# A nanobody against a Photobacterium WYL domain-containing protein

This site poses a mixed chemical problem. Flexible, positively charged side chains lie among tryptophans, aliphatic residues and a stretch of β-strand. A binder has to cover the nonpolar surface while leaving partners for the charges and backbone groups it takes away from water.

The target is a WYL domain-containing protein from Photobacterium: MYQDNFIDAIQHKKKIRLTFIAKENGTETTKICAPIDFGPKRISENQCNRYHLWDFDSDPRHHILSVLPERIVKMEVLTEKFSPEDFVAWPTNWFVKRDWGKYS

The starting binder is a nanobody: EVQLQASGGGLVQAGGSLRLSCAASGSTFGVGNMAWYRQSPGKERELVAKSADGTTSYADSVKGRFTISNDAAKNTVDLQMNSLKPEDTAVYYCNALVDYDDDDSDTSSPVWGQGTQVTVSS

Predicted structure:
Amino acid sequence: MYQDNFIDAIQHKKKIRLTFIAKENGTETTKICAPIDFGPKRISENQCNRYHLWDFDSDPRHHILSVLPERIVKMEVLTEKFSPEDFVAWPTNWFVKRDWGKYS
Amino acid sequence: EVQLQASGGGLVQAGGSLRLSCAASGSTFGVGNMAWYRQSPGKERELVAKSADGTTSYADSVKGRFTISNDAAKNTVDLQMNSLKPEDTAVYYCNALVDYDDDDSDTSSPVWGQGTQVTVSS
């Protein structure tokens, strides 16, 4: 039940502290992220909706987290903001509409 | 590891045609959003064409002249460039969001290909 708060954070460019069960090790992990989209992965057999977030502290191969709702332990919208221009460097095709200027 | 390789650039006369190809290789195939960008000297890199989920879009400056297409069997994204103009001269780059996990992809990242030079003379 985090979808409305997540979408609002996208609209207002607010960071999120996300606590979730990581697929890689099955442990509870907390990350400060930018919420970027909500929807299925575009190339996946599993079309279930996921929360997509940019992980600012990731290694180069794992920048975007795509988290199934059932793996979320807690989602906290922060007052700290992000700038999409700092990380959006790919051809966007968002499920969730937003006014991010040229990054919409 | 997925790698993007762009090819097909070269020198062509104005009014001519070129076909660029971007090949993805590796064990992961969750490439969702693929696009071609270009960069002229002294200018910012600009989006030329993108393809995602059966949807295509083009920069106004290339509409009707350029066509992006994909070949799922070869895992390539091509850019057919017709009616080329000197102002199309640039280094062309392909780009995609690439999934790095094989069975249950929970992460992805943007990946850029090496550039290929297109030079259009009048």

Structures and binding effects alike are computed estimates, not measurements. Numbering runs sequentially along each chain and follows no antibody scheme. Every mutation is in the binder, and each variant is built on and compared with the running best, initially the starting design.

## CDR1 and the P91 loop

For F29->S, the predicted affinity shows no real departure from the running best. Neither the phenylalanine nor the serine in this CDR1 position keeps a steady hold on the target, so removing the ring presumably costs little. Binder S109 gains contact with target H63, but F29 stays.

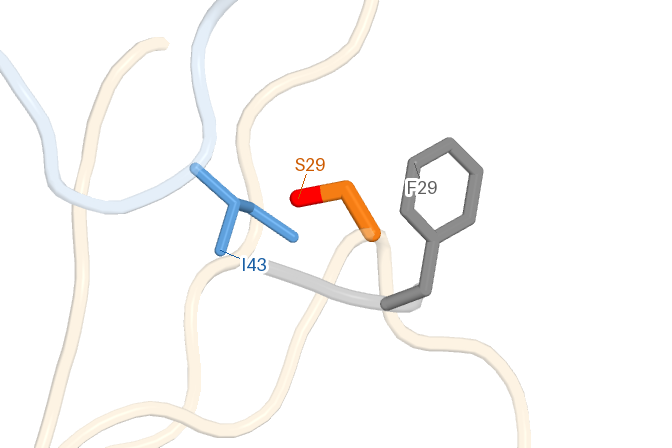
F29->S near target I43, with the old side chain gray, the new one orange and target residues blue. Dashes in these pictures mark polar contacts in a single prediction; the text counts only contacts that most of the models share.

N33->D + N95->D is expected to weaken binding greatly. Binder N33, in CDR1, donates a hydrogen bond to the backbone of target P91, while binder N95, in CDR3, rests against target W90 and P91. The variant cannot be placed reliably on the target. Aspartate lacks asparagine's donor group and brings a charge, which could hurt at either position, but the pair does not separate the effects.

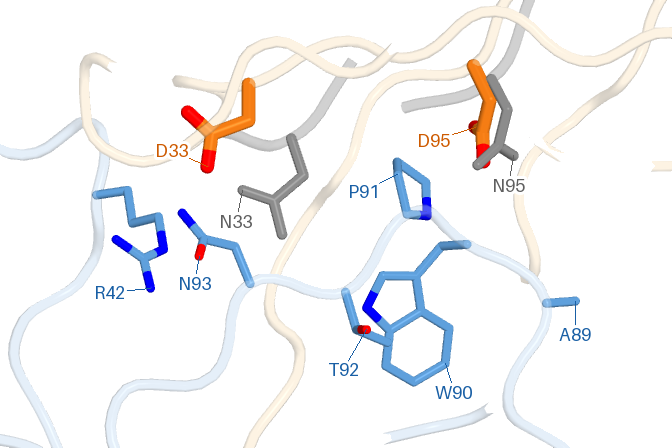
N33->D + N95->D, overlaid on the earlier pose, with target R42, W90, P91 and T92.

## CDR3 beside W90 and the I64 strand

The complex bearing L97->P is likely far looser than with the running best. Binder L97 lies against target I64 and W90, and with proline no dependable binding arrangement emerges. Proline shortens the nonpolar reach, removes a backbone NH and restricts the chain, any of which could disturb the base of CDR3.

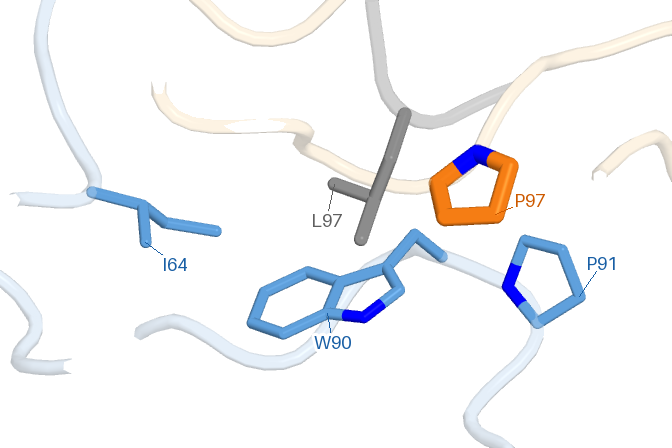
L97->P, overlaid on the earlier pose, with target I64, W90 and P91.

With S108->G, the binder is predicted to bind much less readily. Binder S108 pairs backbone to backbone with target H63 and I64, whereas the glycine variant has no well-defined position. Glycine could make the same hydrogen bonds, so the likelier cost is flexibility: a floppier loop pays more to lie along a strand.

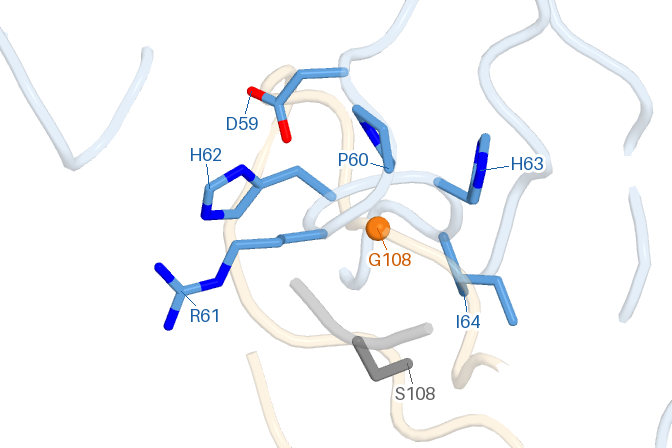
S108->G, overlaid on the earlier pose, with target residues D59 through I64.

The N95->D variant binds far worse, by prediction. The asparagine's contact with target W90 and P91 gives way to an uncertain placement, so this mutation is damaging even without N33->D. A carboxylate is probably costly to strip of water beside these largely nonpolar rings.

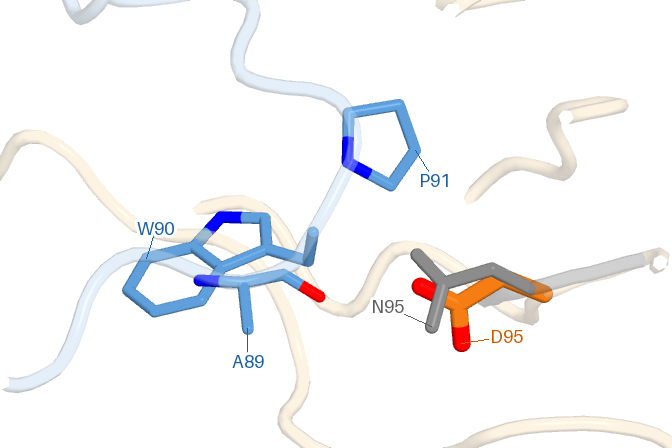
N95->D, overlaid on the earlier pose, with target A89, W90 and P91.

The binder with S105->N roughly matches the running best in computed binding. Binder S105, in CDR3, only grazes target K23 and K41, and asparagine only grazes K23. Trading one small polar group for another seems to offer nothing new, and the starting design remains the running best.

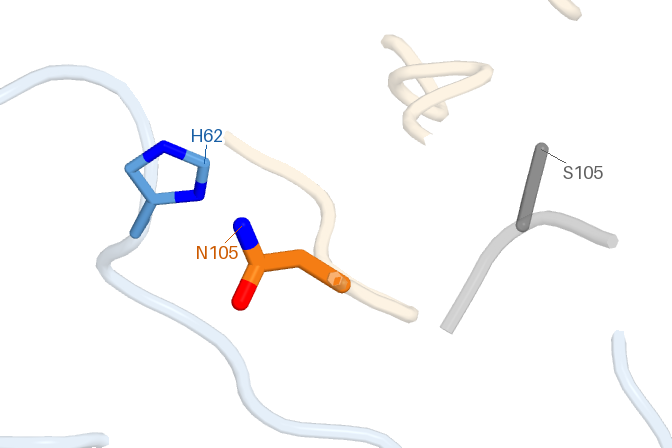
S105->N with target H62, the old binder overlaid on the new pose.

## Around P91 and I43

For A35->F, predicted affinity declines steeply from the running best. Binder A35 sets its methyl group against target P91, and the phenylalanine variant finds no convincing fit. Aromatic rings often stack well on proline, but here there is probably no room for one.

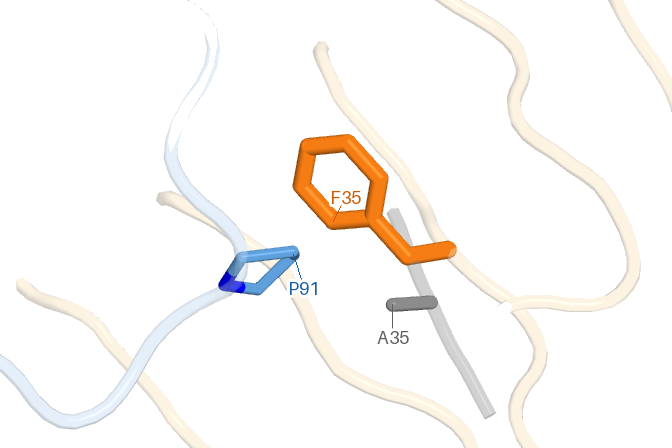
A35->F beside target P91.

N95->Y is expected to weaken binding severely. Where binder N95 sits against target W90 and P91, tyrosine leaves the complex poorly defined. Together with the aspartate result, this suggests a confined spot that suits a compact, neutral side chain.

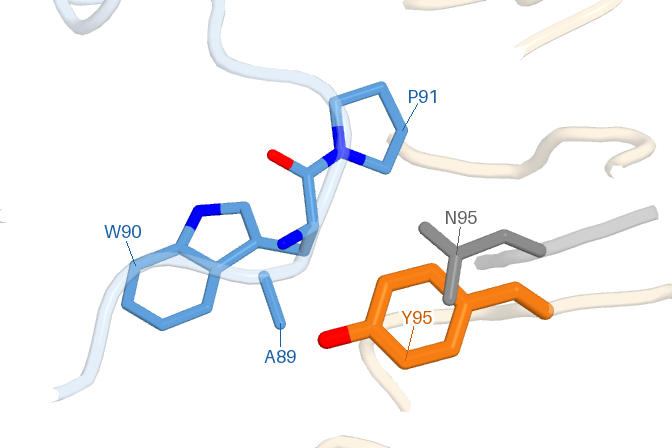
N95->Y with target A89, W90 and P91.

The complex bearing G32->Y is likely tighter than with the running best, and the mutation is carried forward. Binder G32, in CDR1, hardly reaches target R42 and I43, while tyrosine lies against both. Its broad ring plausibly covers the isoleucine and the arginine's long side chain. The wider interface shifts too: binder Y37 and L47 meet target P91, while binder A52 loses target N93 and binder L97 loses target I64.

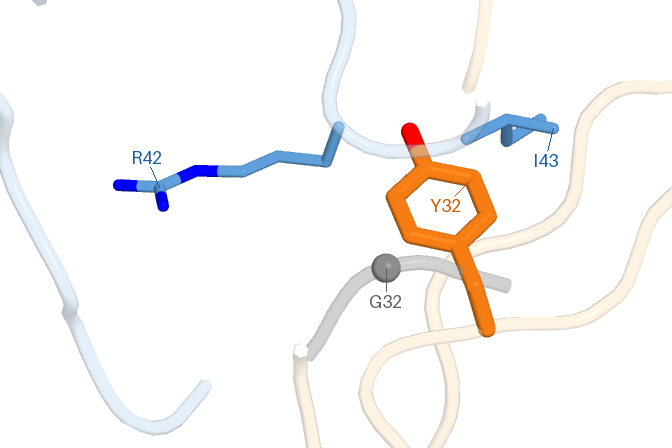
G32->Y with target R42 and I43.

With M34->A, the binder is predicted to bind about as before. Binder M34 has no lasting target contact, and alanine merely brushes target P91. Binder Y32 loses target R42 and binder L47 loses target P91 without evident cost, so not every contact is decisive. M34 stays.

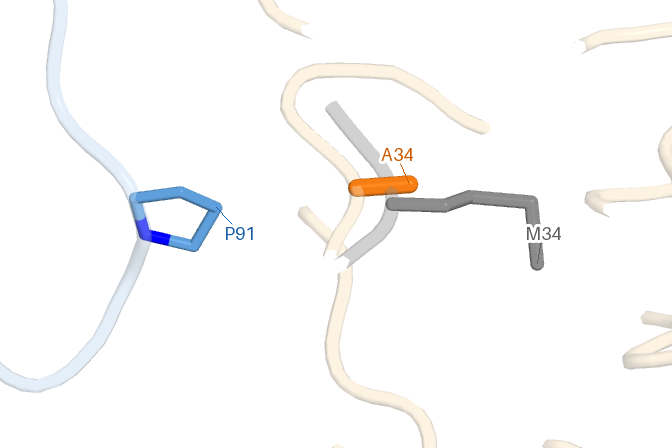
M34->A near target P91.

## CDR3 from W54 to A22

The P110->M variant binds far worse, according to the prediction. Binder P110 nestles against target W54 and W90, and with methionine the binder has no trustworthy placement. Proline offers tryptophan a compact ring to stack on and also stiffens the loop. Methionine, though hydrophobic, probably replaces neither property.

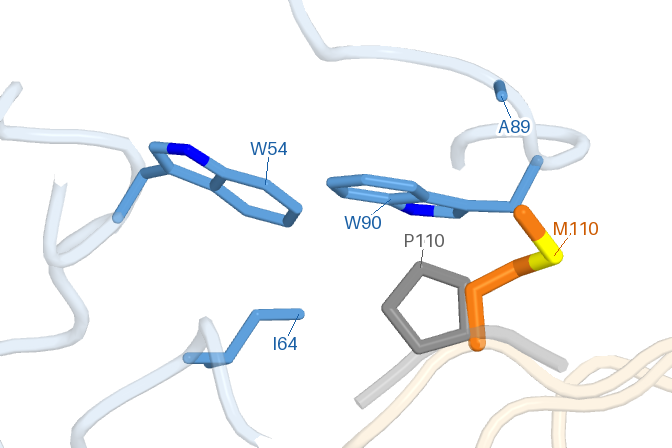
P110->M with target W54, I64, A89 and W90.

The binder with Y100->D underperforms the running best in modelled binding. Binder Y100 lies along target R61, whereas aspartate makes only glancing contact with target R61 and H63. Binder T107 also loses target H62, and hydrogen bonds from binder S108 and S109 to the backbone of target H63 and P60 disappear. An acid looks like a natural partner for arginine, but the ring seems to support this stretch of loop better.

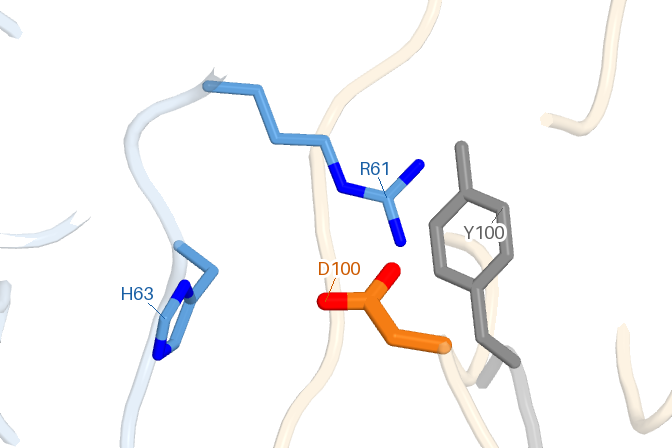
Y100->D with target R61 and H63.

For D101->Y, predicted affinity falls far below the running best. Binder D101 sits near target E24, an unfavorable pairing of like charges, yet the tyrosine variant cannot be positioned with any assurance. Whatever is gained by removing the charge may be outweighed by the ring's bulk.

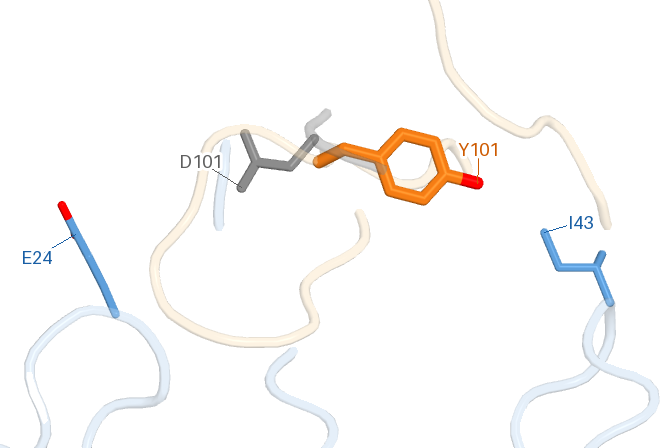
D101->Y with target E24 and I43.

D101->S + S105->V is expected to improve binding, and both mutations join the running best. Serine removes the like charge near target E24 while making no steady contact itself. Binder S105, which in the G32->Y design hydrogen-bonds to the backbone of target K41, becomes a valine against target F20 and A22. Binder Y100 also gains target H62, and binder D106 forms a salt bridge with target R50. Charge relief and new nonpolar contact are both plausible causes, and this variant cannot divide the credit.

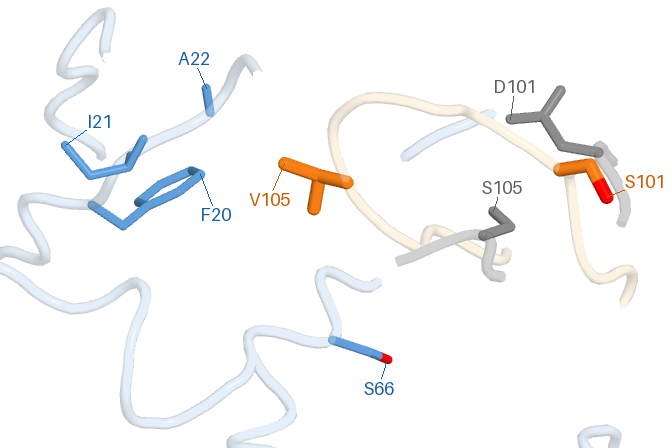
D101->S + S105->V with target F20, I21, A22 and S66, the old binder overlaid on the new pose.

## The N93 edge, CDR1 and the F20 patch

The complex bearing A52->L is likely much looser than with the running best. Binder A52, in CDR2, is now only just within reach of target N93, and leucine yields no credible arrangement. A light contact need not mean spare room: the larger side chain may crowd this polar edge or the binder's own loops.

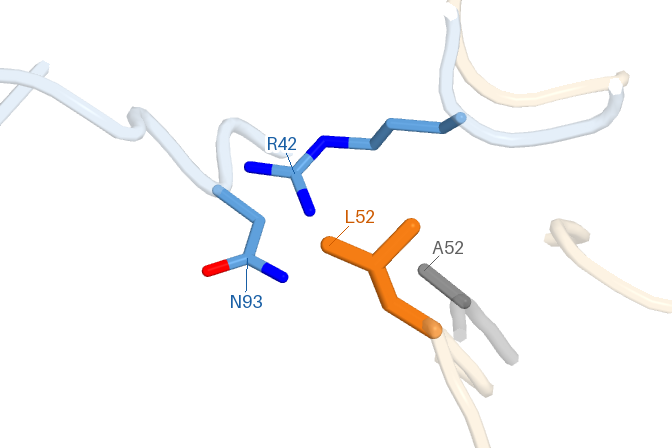
A52->L with target R42 and N93.

With Y32->N + S108->G, the binder is predicted to bind far less readily. Binder Y32 covers target R42 and I43, and binder S108 pairs with the backbone of target H63 and I64. After both mutations, the complex is no longer reliably modelled. S108->G was very damaging alone in the starting design, so this says little about asparagine at 32.

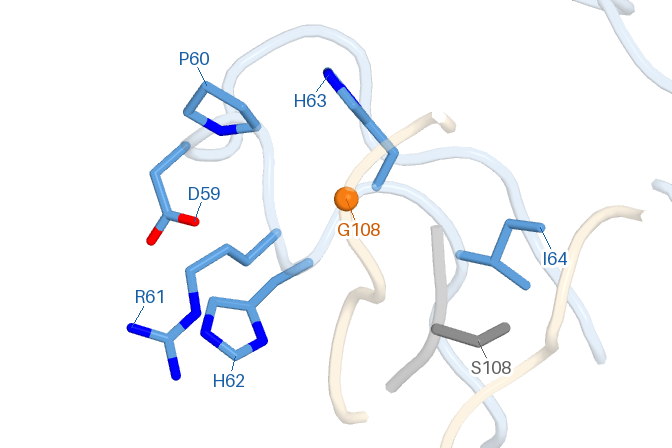
The S108->G mutation of the pair, overlaid on the earlier pose, with target residues D59 through I64.

The T28->V variant binds better, by prediction, and becomes the running best. Neither residue at this CDR1 position makes steady target contact, so direct contacts do not explain the gain. Elsewhere, binder F29 meets target I43, binder A52 regains target N93, and binder S101 hydrogen-bonds to target K41 through backbone. Binder E1, N33 and E44 lose their respective contacts with target R61, P91 and K102. Valine may reshape CDR1 subtly.

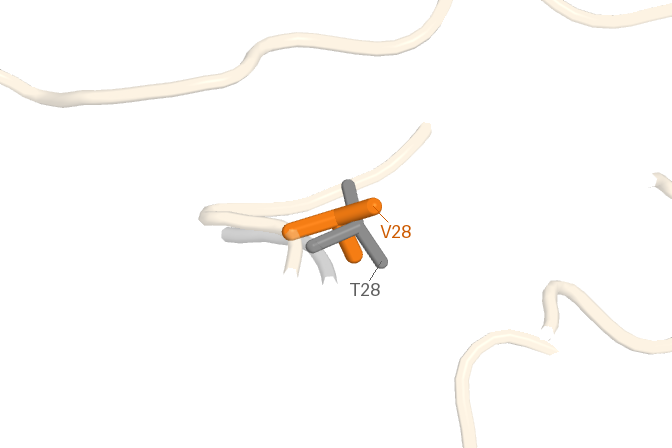
T28->V, with no target residue close enough to be drawn.

The binder with V105->A underperforms the running best in predicted binding, so valine stays. Binder V105 fits among target F20, A22, V67 and R71, while alanine only skims target F20 and K23. Neighboring binder D104 loses its hold on target R50, L68 and R71, although binder S109 regains a hydrogen bond to the backbone of target P60. Valine's branched side chain probably fills this patch and helps anchor the loop.

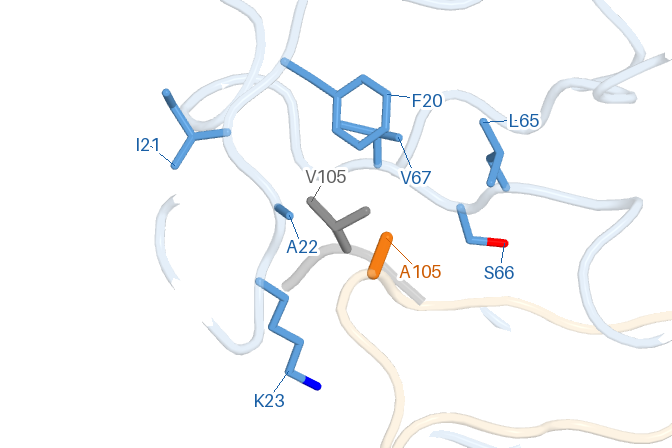
V105->A with target F20, A22, K23 and V67.

## The whole interface

The best design overall carries T28->V + G32->Y + D101->S + S105->V. It is predicted to bind far better than the start, though its modelled interface is only moderately certain.

Its sequence is: EVQLQASGGGLVQAGGSLRLSCAASGSVFGVYNMAWYRQSPGKERELVAKSADGTTSYADSVKGRFTISNDAAKNTVDLQMNSLKPEDTAVYYCNALVDYSDDDVDTSSPVWGQGTQVTVSS

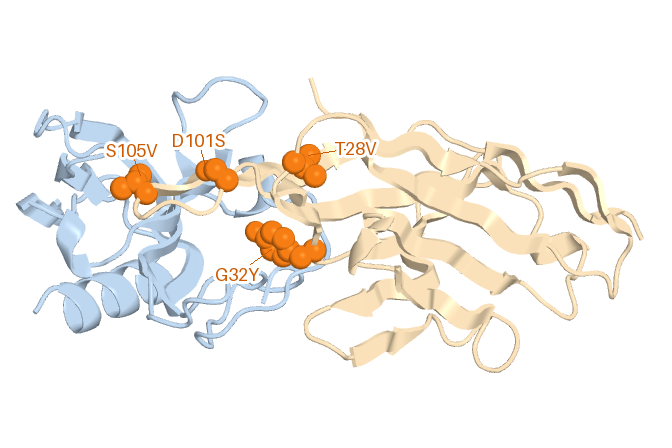
The final complex, with the target pale blue, the binder pale orange and side chains that differ from the start as orange spheres.

The predictions favor a CDR3 that pairs with the target's backbone, binder S108 with target I64 and binder D106 with target S66, supported by well-fitted side chains. On the binder, these are proline at 110 against target W54 and W90, leucine at 97 against target W90, and valine at 105 in the target's F20 patch. Tyrosines suit binder position 32, over target R42 and I43, and position 100, along target R61. Valine is favored at binder position 28 for unclear reasons.

Acids complement the target's positive charges in the final model, although these pairings are not tested individually: binder D53 with target R42, binder D99, D102 and D106 with target K41, and binder D104 with target R71. Binder position 101, where aspartate lies near target E24, appears to suit a small, neutral residue.

On the binder, the predictions argue against bulk at 35, 52, 95 and 101, acids at 95 and 100, and CDR3 changes likely to disturb the backbone: proline at 97, glycine at 108 or loss of proline at 110.